A nanobody against Aquimarina dihydroorotase

The starting design was a nanobody modelled against the strands and adjoining loops of a dihydroorotase sequence from Aquimarina, possibly one domain of the protein. Every structure and outcome here reflects a prediction of the interface, and none was measured in a lab.

Target: MKKILIFALLSFFIAKGHGNTSNAQDPIEVGDILVIGKPSAQQYQHIHFPKTNFIIKKGGIPNYKSLIGERVIVTEVAQDKEGNRKITLKREDGRKFFNSISRVKINLEKALENKEVVLVR

Starting nanobody: QVQLVESGGGLVQPGGSLRLSCAASGFTLSNYLVGWYRQAPGKQRELVARFGESGRILYADSVKGRFTISGDNAKNTVYLQMNSLKPEDTAVYYCNALRSGSGDDGDFPDYWGQGTQVTVSS

Structure prediction before any mutation:
Amino acid sequence: MKKILIFALLSFFIAKGHGNTSNAQDPIEVGDILVIGKPSAQQYQHIHFPKTNFIIKKGGIPNYKSLIGERVIVTEVAQDKEGNRKITLKREDGRKFFNSISRVKINLEKALENKEVVLVR
Amino acid sequence: QVQLVESGGGLVQPGGSLRLSCAASGFTLSNYLVGWYRQAPGKQRELVARFGESGRILYADSVKGRFTISGDNAKNTVYLQMNSLKPEDTAVYYCNALRSGSGDDGDFPDYWGQGTQVTVSS
């Protein structure tokens, strides 16, 4: 049973002002928007998309570069013990990635550093 | 049994105002990150406004200063106040309840409403 306090509950009523500090990269929270950039190698290294075999088995098309420029929304932020942020993304419009999976994880710091994702200001 | 229902759409003249409502039944809306999206004919669905976890609100650039998202937990409802409406705001407006976390949609899906039409025309 998850804590309901996680938790959009309080977000409704404290959102009187836009709480954006306008620092380009500092706080990432659930609800923030990123844009998918180019893979930093022949394949994405820091966005953990499913493998081609999995996509095809689900009836999808593994057209990874078709996602360049597409908007995604943060659904979870977690930190590892070294302080690296692992975040979960879904497409902003609700469509599945490759018609196969709705959410993917990324290593936020490396994905930003290698321009595999870009923050929306 | 579980649903989001948008209301408050309609025909309005440029410069006019509308207030959209998104009421949830069968679940507690405040446990979700709620947002408004819109889709004009022939275009992809786009974000209009969305609550963030800390109370930060994201607005599309095209609506900043004109639209305001707000909520009422007691009524299990989220609102979109739309002022200074323009013909380019014409679209079907959808409410979305985004589930936080990393699980797939099968266990805890996001919810979408059926949409309400907003038409801005002289």
């Amino acid at each position: 049973m998850k804590k309901i306090l996680i938790f959009a509950l309080l977000s409704f009523f404290i959102a009187k002002g836009h709480g954006n500090t306008s620092n380009a990269q500092d706080p990432i929270e659930v609800g923030d928007i990123l844009v998918i950039g180019k893979p930093s190698a022949q394949q994405y290294q820091h966005i953990h998309f499913p493998k081609t075999n999995f996509i095809i088995k689900k009836g999808g098309i593994p057209n990874y570069k078709s996602l360049i420029g597409e908007r995604v929304i943060v659904t979870e932020v977690a930190q590892d013990k070294e302080g690296n942020r692992k975040i979960t993304l879904k497409r902003e419009d609700g469509r599945k990635f490759f018609n196969s999976i709705s959410r993917v994880k990324i290593n936020l710091e490396k994905a930003l550093e290698n321009k595999e994702v870009v923050l929306v200001r | 049994q579980v649903q989001l229902v948008e209301s408050g759409g309609g025909l309005v003249q440029p410069g006019g105002s509308l207030r959209l409502s998104c009421a949830a039944s069968g679940f507690t809306l405040s446990n979700y990150l709620v947002g408004w999206y819109r889709q004009a004919p022939g275009k992809q669905r786009e974000l209009v406004a969305r609550f963030g976890e800390s109370g930060r609100i994201l607005y599309a650039d095209s609506v900043k200063g004109r639209f305001t998202i707000s909520g009422d937990n007691a009524k299990n409802t989220v609102y979109l106040q739309m002022n200074s409406l323009k013909p380019e705001d014409t679209a079907v407006y959808y409410c979305n309840a985004l589930r936080s976390g990393s699980g797939d949609d099968g266990d805890f899906p996001d919810y979408w409403g059926q949409g309400t039409q907003v038409t801005v025309s002289s």

Numbering runs sequentially along each chain, without an antibody scheme. CDR2 lay against an acidic stretch of the target, with binder E53 and S54 hydrogen-bonding to target E29 and binder R56 pairing with target D32. Binder L33 rested on target V30, and binder L98 covered target I73, T75 and K90. Further along CDR3, G101 bonded to the backbone of target T75, while D105 and D110 met a basic patch around target R103. From the framework, Y37 reached target E92.

Each trial edited the best design so far, called the reference, and only improvements were carried forward.

Trial 1 made S102R in CDR3, where the serine hydrogen-bonded to target E76 and K105 and lay against T88. The variant's predicted affinity came out even with the reference. The arginine only grazed target E76, and the binder shifted, losing backbone hydrogen bonds from R99 and G101. The serine's contacts were apparently dispensable.

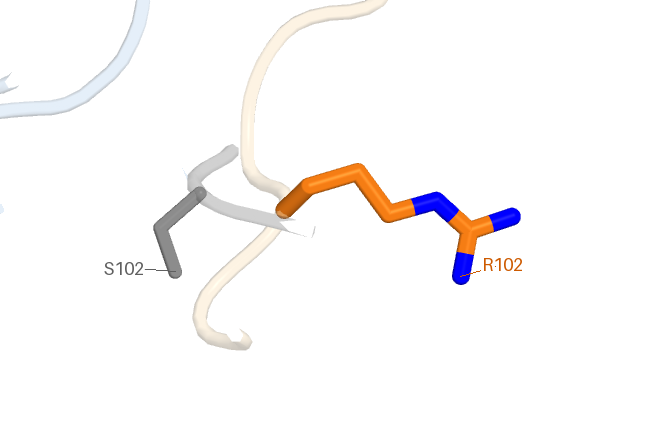
Binder S102R with no target residue near enough to draw; in close-ups the old side chain is gray, the new one orange and target residues blue. These views use one predicted model apiece and draw its polar contacts as dashes; the discussion ignores those that don't recur across predictions.

Trial 2 made L58Q, changing a CDR2 leucine that brushed target I33. The modelled grip on the target loosened. The variant could not be placed with confidence, so it is only a guess that this spot prefers a hydrophobic side chain to an amide.

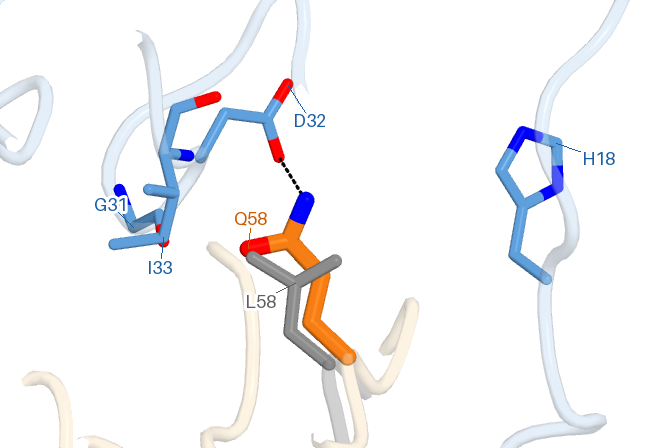
Binder L58Q with target H18, G31, D32 and I33.

Trial 3 combined S30I+R56P+D105S. Binder S30 had touched target F12, R56 had engaged target E29 and D32, and D105 had bonded to target S102 and R103. The model suggested lower affinity than before. No reliable pose emerged. Removing salt bridges or constraining CDR2 with proline could each have hurt, but the edits were not separated.

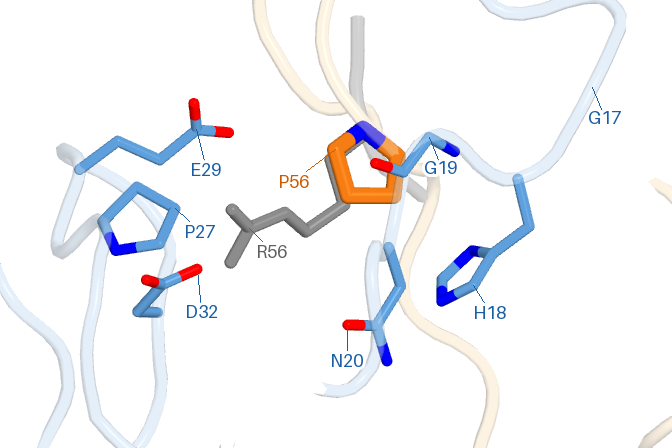
Binder R56P laid onto the earlier pose, with target residues including P27, E29 and D32.

Trial 4 made G103S at a binder glycine in slight contact with target R103. Neither variant nor reference was predicted to be the better binder. The serine found no lasting partner, and binder D105 lost its salt bridge to target R103 as the pose moved, suggesting that this bridge contributed little.

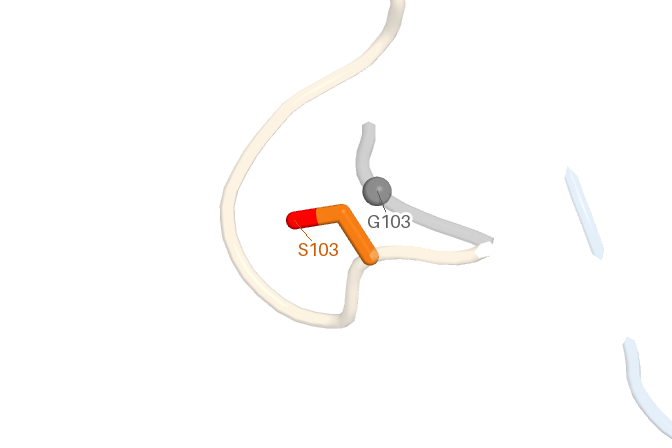
Binder G103S, with no target residue close enough to show.

Trial 5 combined Y32W+I57F+G103N. Binder Y32 and I57 had no consistent contacts, and G103 just reached target R103. The variant was expected to bind less avidly than the reference. Its placement was uncertain, and the contacts do not explain the loss.

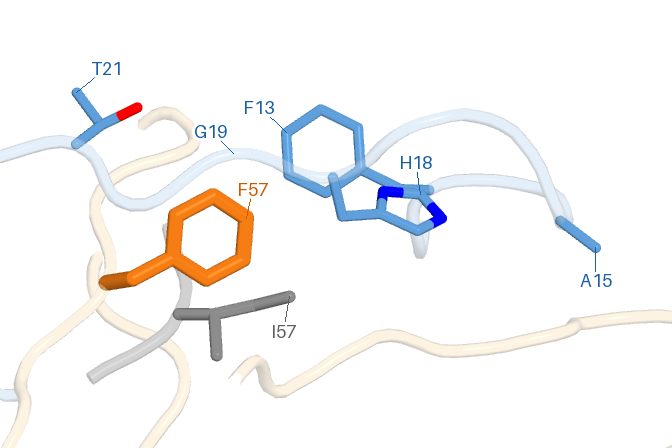
Binder I57F with target F13, A15, H18, G19 and T21.

Trial 6 made I57A, trimming the same unengaged isoleucine. The edit did not alter predicted binding. The alanine also made no steady contact, so although the pose moved, the isoleucine's bulk seemed unnecessary.

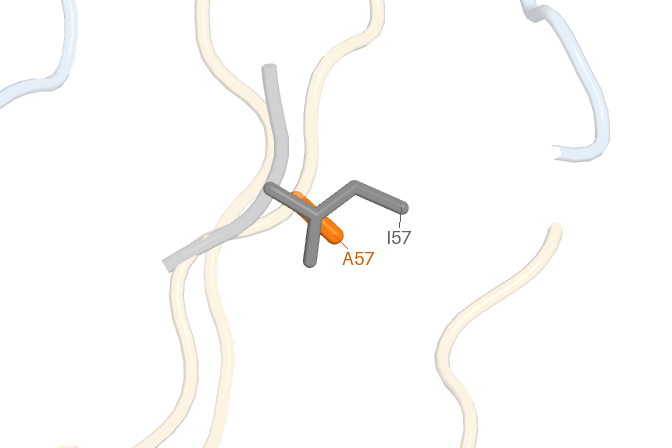
Binder I57A, with no target residue within drawing range.

Trial 7 made L98F, at the CDR3 leucine lying across target I73, T75 and K90. Set against the reference, the variant's computed affinity came out ahead, and L98F was carried forward. The ring covered the same residues, plausibly making fuller contact with their nonpolar parts. The binder also resettled, bringing F108 against target R103 and taking its own R99 away from that like charge, while giving up the D105 salt bridge.

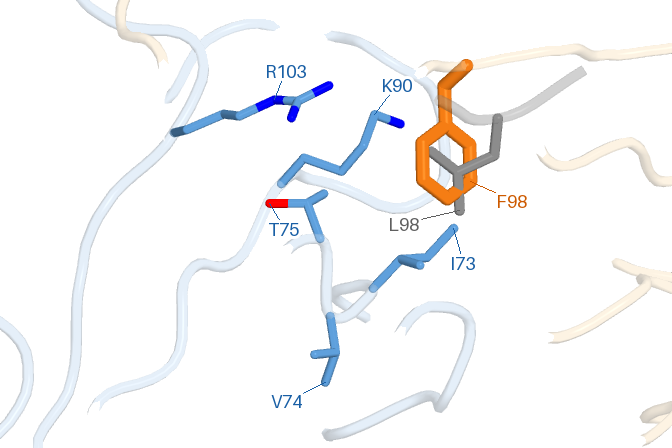
Binder L98F with target I73, V74, T75, K90 and R103.

Trial 8 combined N31S+L33Y+G52K. Binder N31 had no regular partner, L33 sat on target V30, and G52 skimmed target E29, V30 and G31. The predicted grip tightened greatly, and the variant became the reference. Binder S31 remained free and Y33 kept the V30 contact, while K52 lay along target E29, G31 and D32 and formed salt bridges with both acids. Binder R56 let go of those acids, and binder S102 lost its bond to target E76. The lysine looked the likeliest source of the gain, though this trial alone could not establish that.

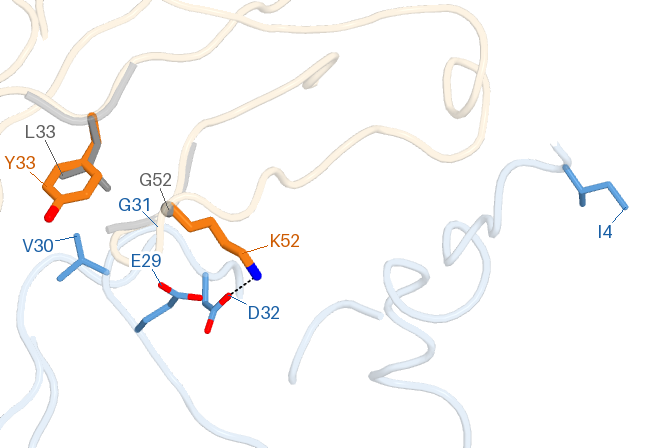
Binder G52K and L33Y with target I4, E29, V30, G31 and D32.

Trial 9 made E53K. The glutamate held target E29 and V30 through its backbone and by packing, but its negative charge sat close to E29. The model put affinity higher than before, and E53K joined the reference. The lysine kept those backbone bonds and the V30 contact without forming a salt bridge, so the gain probably came from relieving repulsion.

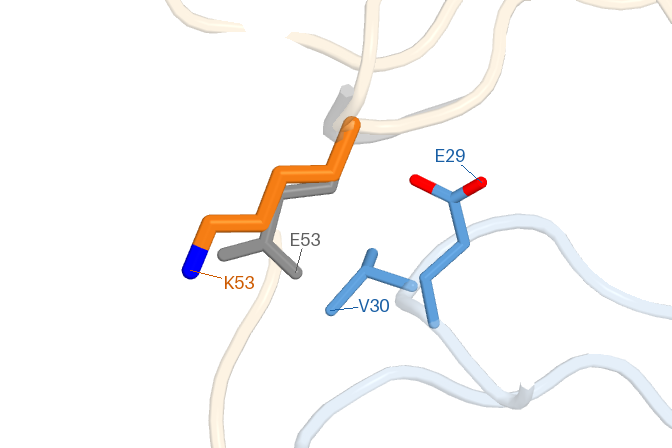
Binder E53K with target E29 and V30.

Trial 10 made G101F, at the CDR3 glycine whose backbone bonded to target T75 and R103. Of the two designs, the reference was the better predicted binder. The phenylalanine made only glancing contacts, the glycine's hydrogen bonds disappeared, and binder D104 lost a salt bridge to target K105. Having no side chain probably let the loop approach the target strand closely.

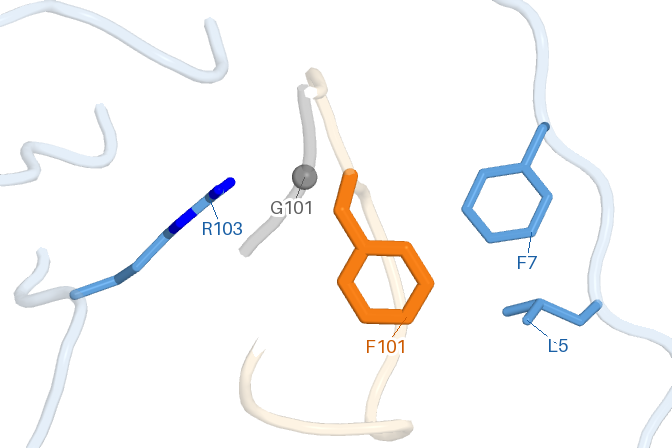
Binder G101F with target L5, F7 and R103.

Trial 11 made S54R, where the serine bonded to target E29 through both backbone and side chain. The variant was predicted to bind less avidly than the reference. The arginine did form a salt bridge with E29, but the serine's bonds were gone, and binder K53 lost its backbone bond to E29 and its packing against V30. The new charge pair apparently could not repay the disturbed fit of CDR2.

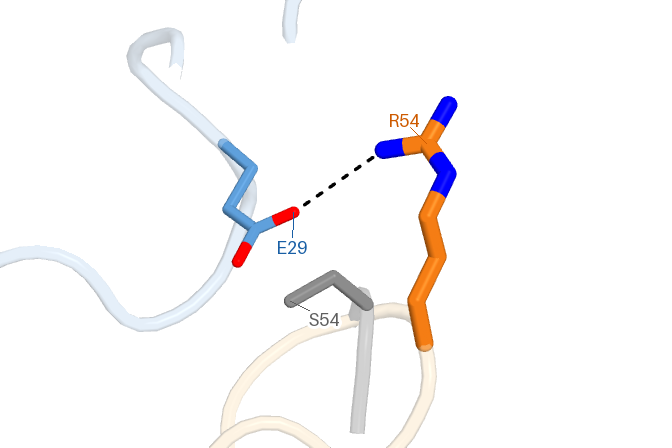
Binder S54R with target E29.

Trial 12 combined K52Y+S100M+S102H. Binder K52 had bridged target E29 and D32, while the two serines lightly touched the target, around V30 and E76 respectively. Together the edits sharply reduced modelled binding. The tyrosine still covered the acidic stretch and bonded to the backbone of target G31, M100 met target V30, and H102 bonded to target E76. However, the lysine's salt bridges and the backbone bonds of binder K53 were lost. Those losses probably outweighed the new contacts, though no single edit can be blamed.

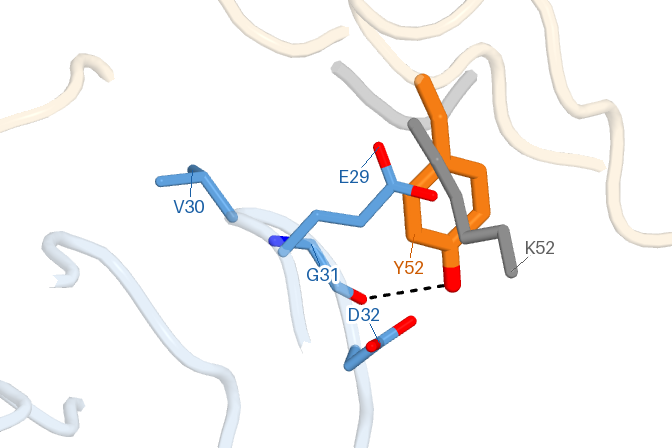
Binder K52Y with target E29, V30, G31 and D32.

Trial 13 made F108N, at a CDR3 residue that leaned on target R103 and bonded to it through the backbone. Predicted affinity came out level with the reference. The asparagine still lay against R103, without the hydrogen bond, so neither that bond nor the ring seemed essential.

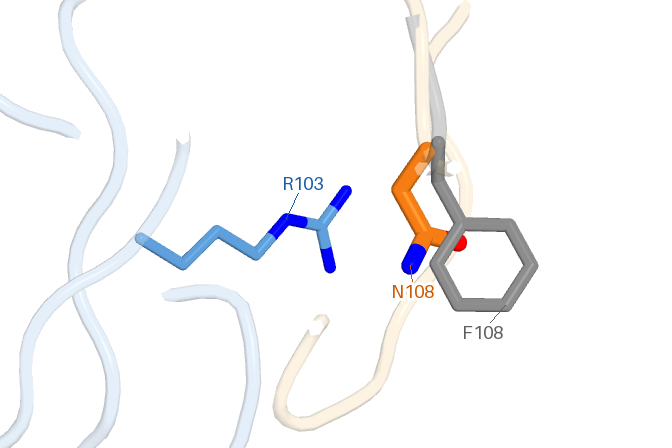
Binder F108N with target R103.

Trial 14 made S100N, where the serine had marginal contact with target V30, T75 and R103. The computed grip neither tightened nor loosened. The asparagine settled against V30, where a polar amide presumably had little to gain.

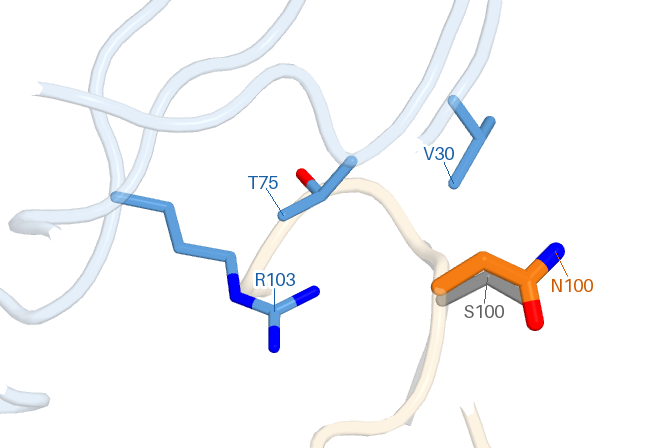
Binder S100N with target V30, T75 and R103.

Trial 15 made K52G, restoring the original glycine in place of the lysine paired with target E29 and D32. The model suggested far lower affinity. The glycine merely brushed target V30, and binder K53 and S54 lost their backbone bonds to E29. Because S31 and Y33 stayed in place, this isolated a large contribution from the lysine, which seemed both to pair with the acids and to hold its neighbors in position.

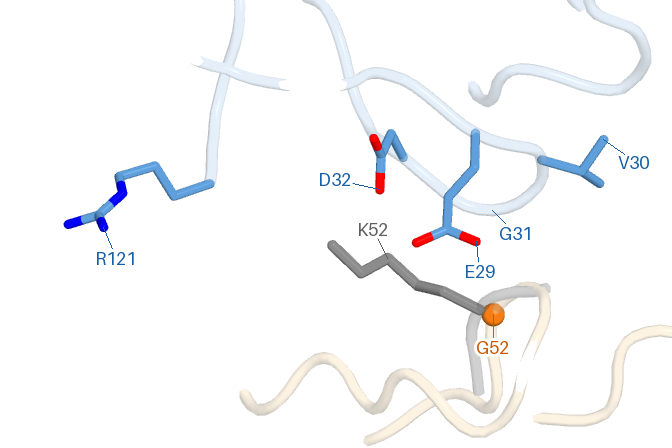
Binder K52G with target E29, V30, G31, D32 and R121.

Trial 16 made K52D, reversing the charge of that lysine, which lay near target R121 as well as the two acids. The reference was by far the better predicted binder. The aspartate faced the like charge of target D32, and binder K53 lost its backbone bonds, although R56 regained its salt bridge to D32. Repulsion may have contributed, but since glycine also fared far worse, losing the lysine was probably enough.

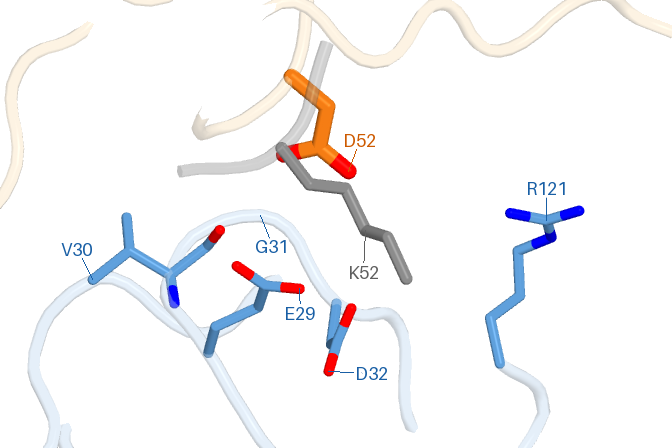
Binder K52D with target E29, V30, G31, D32 and R121.

The best design overall was the one from trial 9, carrying N31S+L33Y+G52K+E53K+L98F. It was predicted to bind far better than the start, and its interface was modelled with confidence.

Final nanobody: QVQLVESGGGLVQPGGSLRLSCAASGFTLSSYYVGWYRQAPGKQRELVARFKKSGRILYADSVKGRFTISGDNAKNTVYLQMNSLKPEDTAVYYCNAFRSGSGDDGDFPDYWGQGTQVTVSS

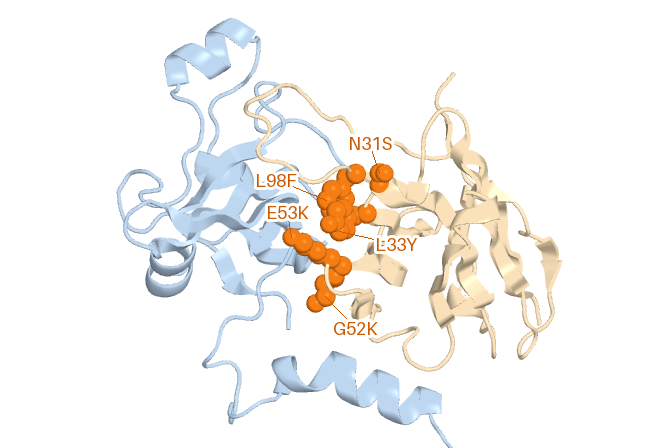
The final complex, with the target pale blue, the binder pale orange and side chains that differ from the start as orange spheres.

Above all, the predictions favor a CDR2 that matches the target's acidic E29 and D32 while keeping its backbone bonds to E29 and V30. That means lysine at binder position 52, lysine in preference to glutamate at 53, and a small hydrogen-bonding serine at 54. In CDR3 they favor an aromatic ring at 98 over target I73, T75 and K90, and glycine at 101 against target T75. Leucine at binder 58, beside target I33, also seems worth keeping. Binder Y33 on target V30, Y37 on target E92 and D110 on target K90 support the modelled interface, though none was tested alone.

Binder positions 57, 100, 102, 103 and 108 each accepted a single substitution without predicted gain or loss. The predictions argue against removing or reversing the charge at 52, placing glutamine at 58, or adding bulk at 54 or 101. Even beside an acid, an extra positive charge was disfavored when it came at the cost of backbone hydrogen bonds.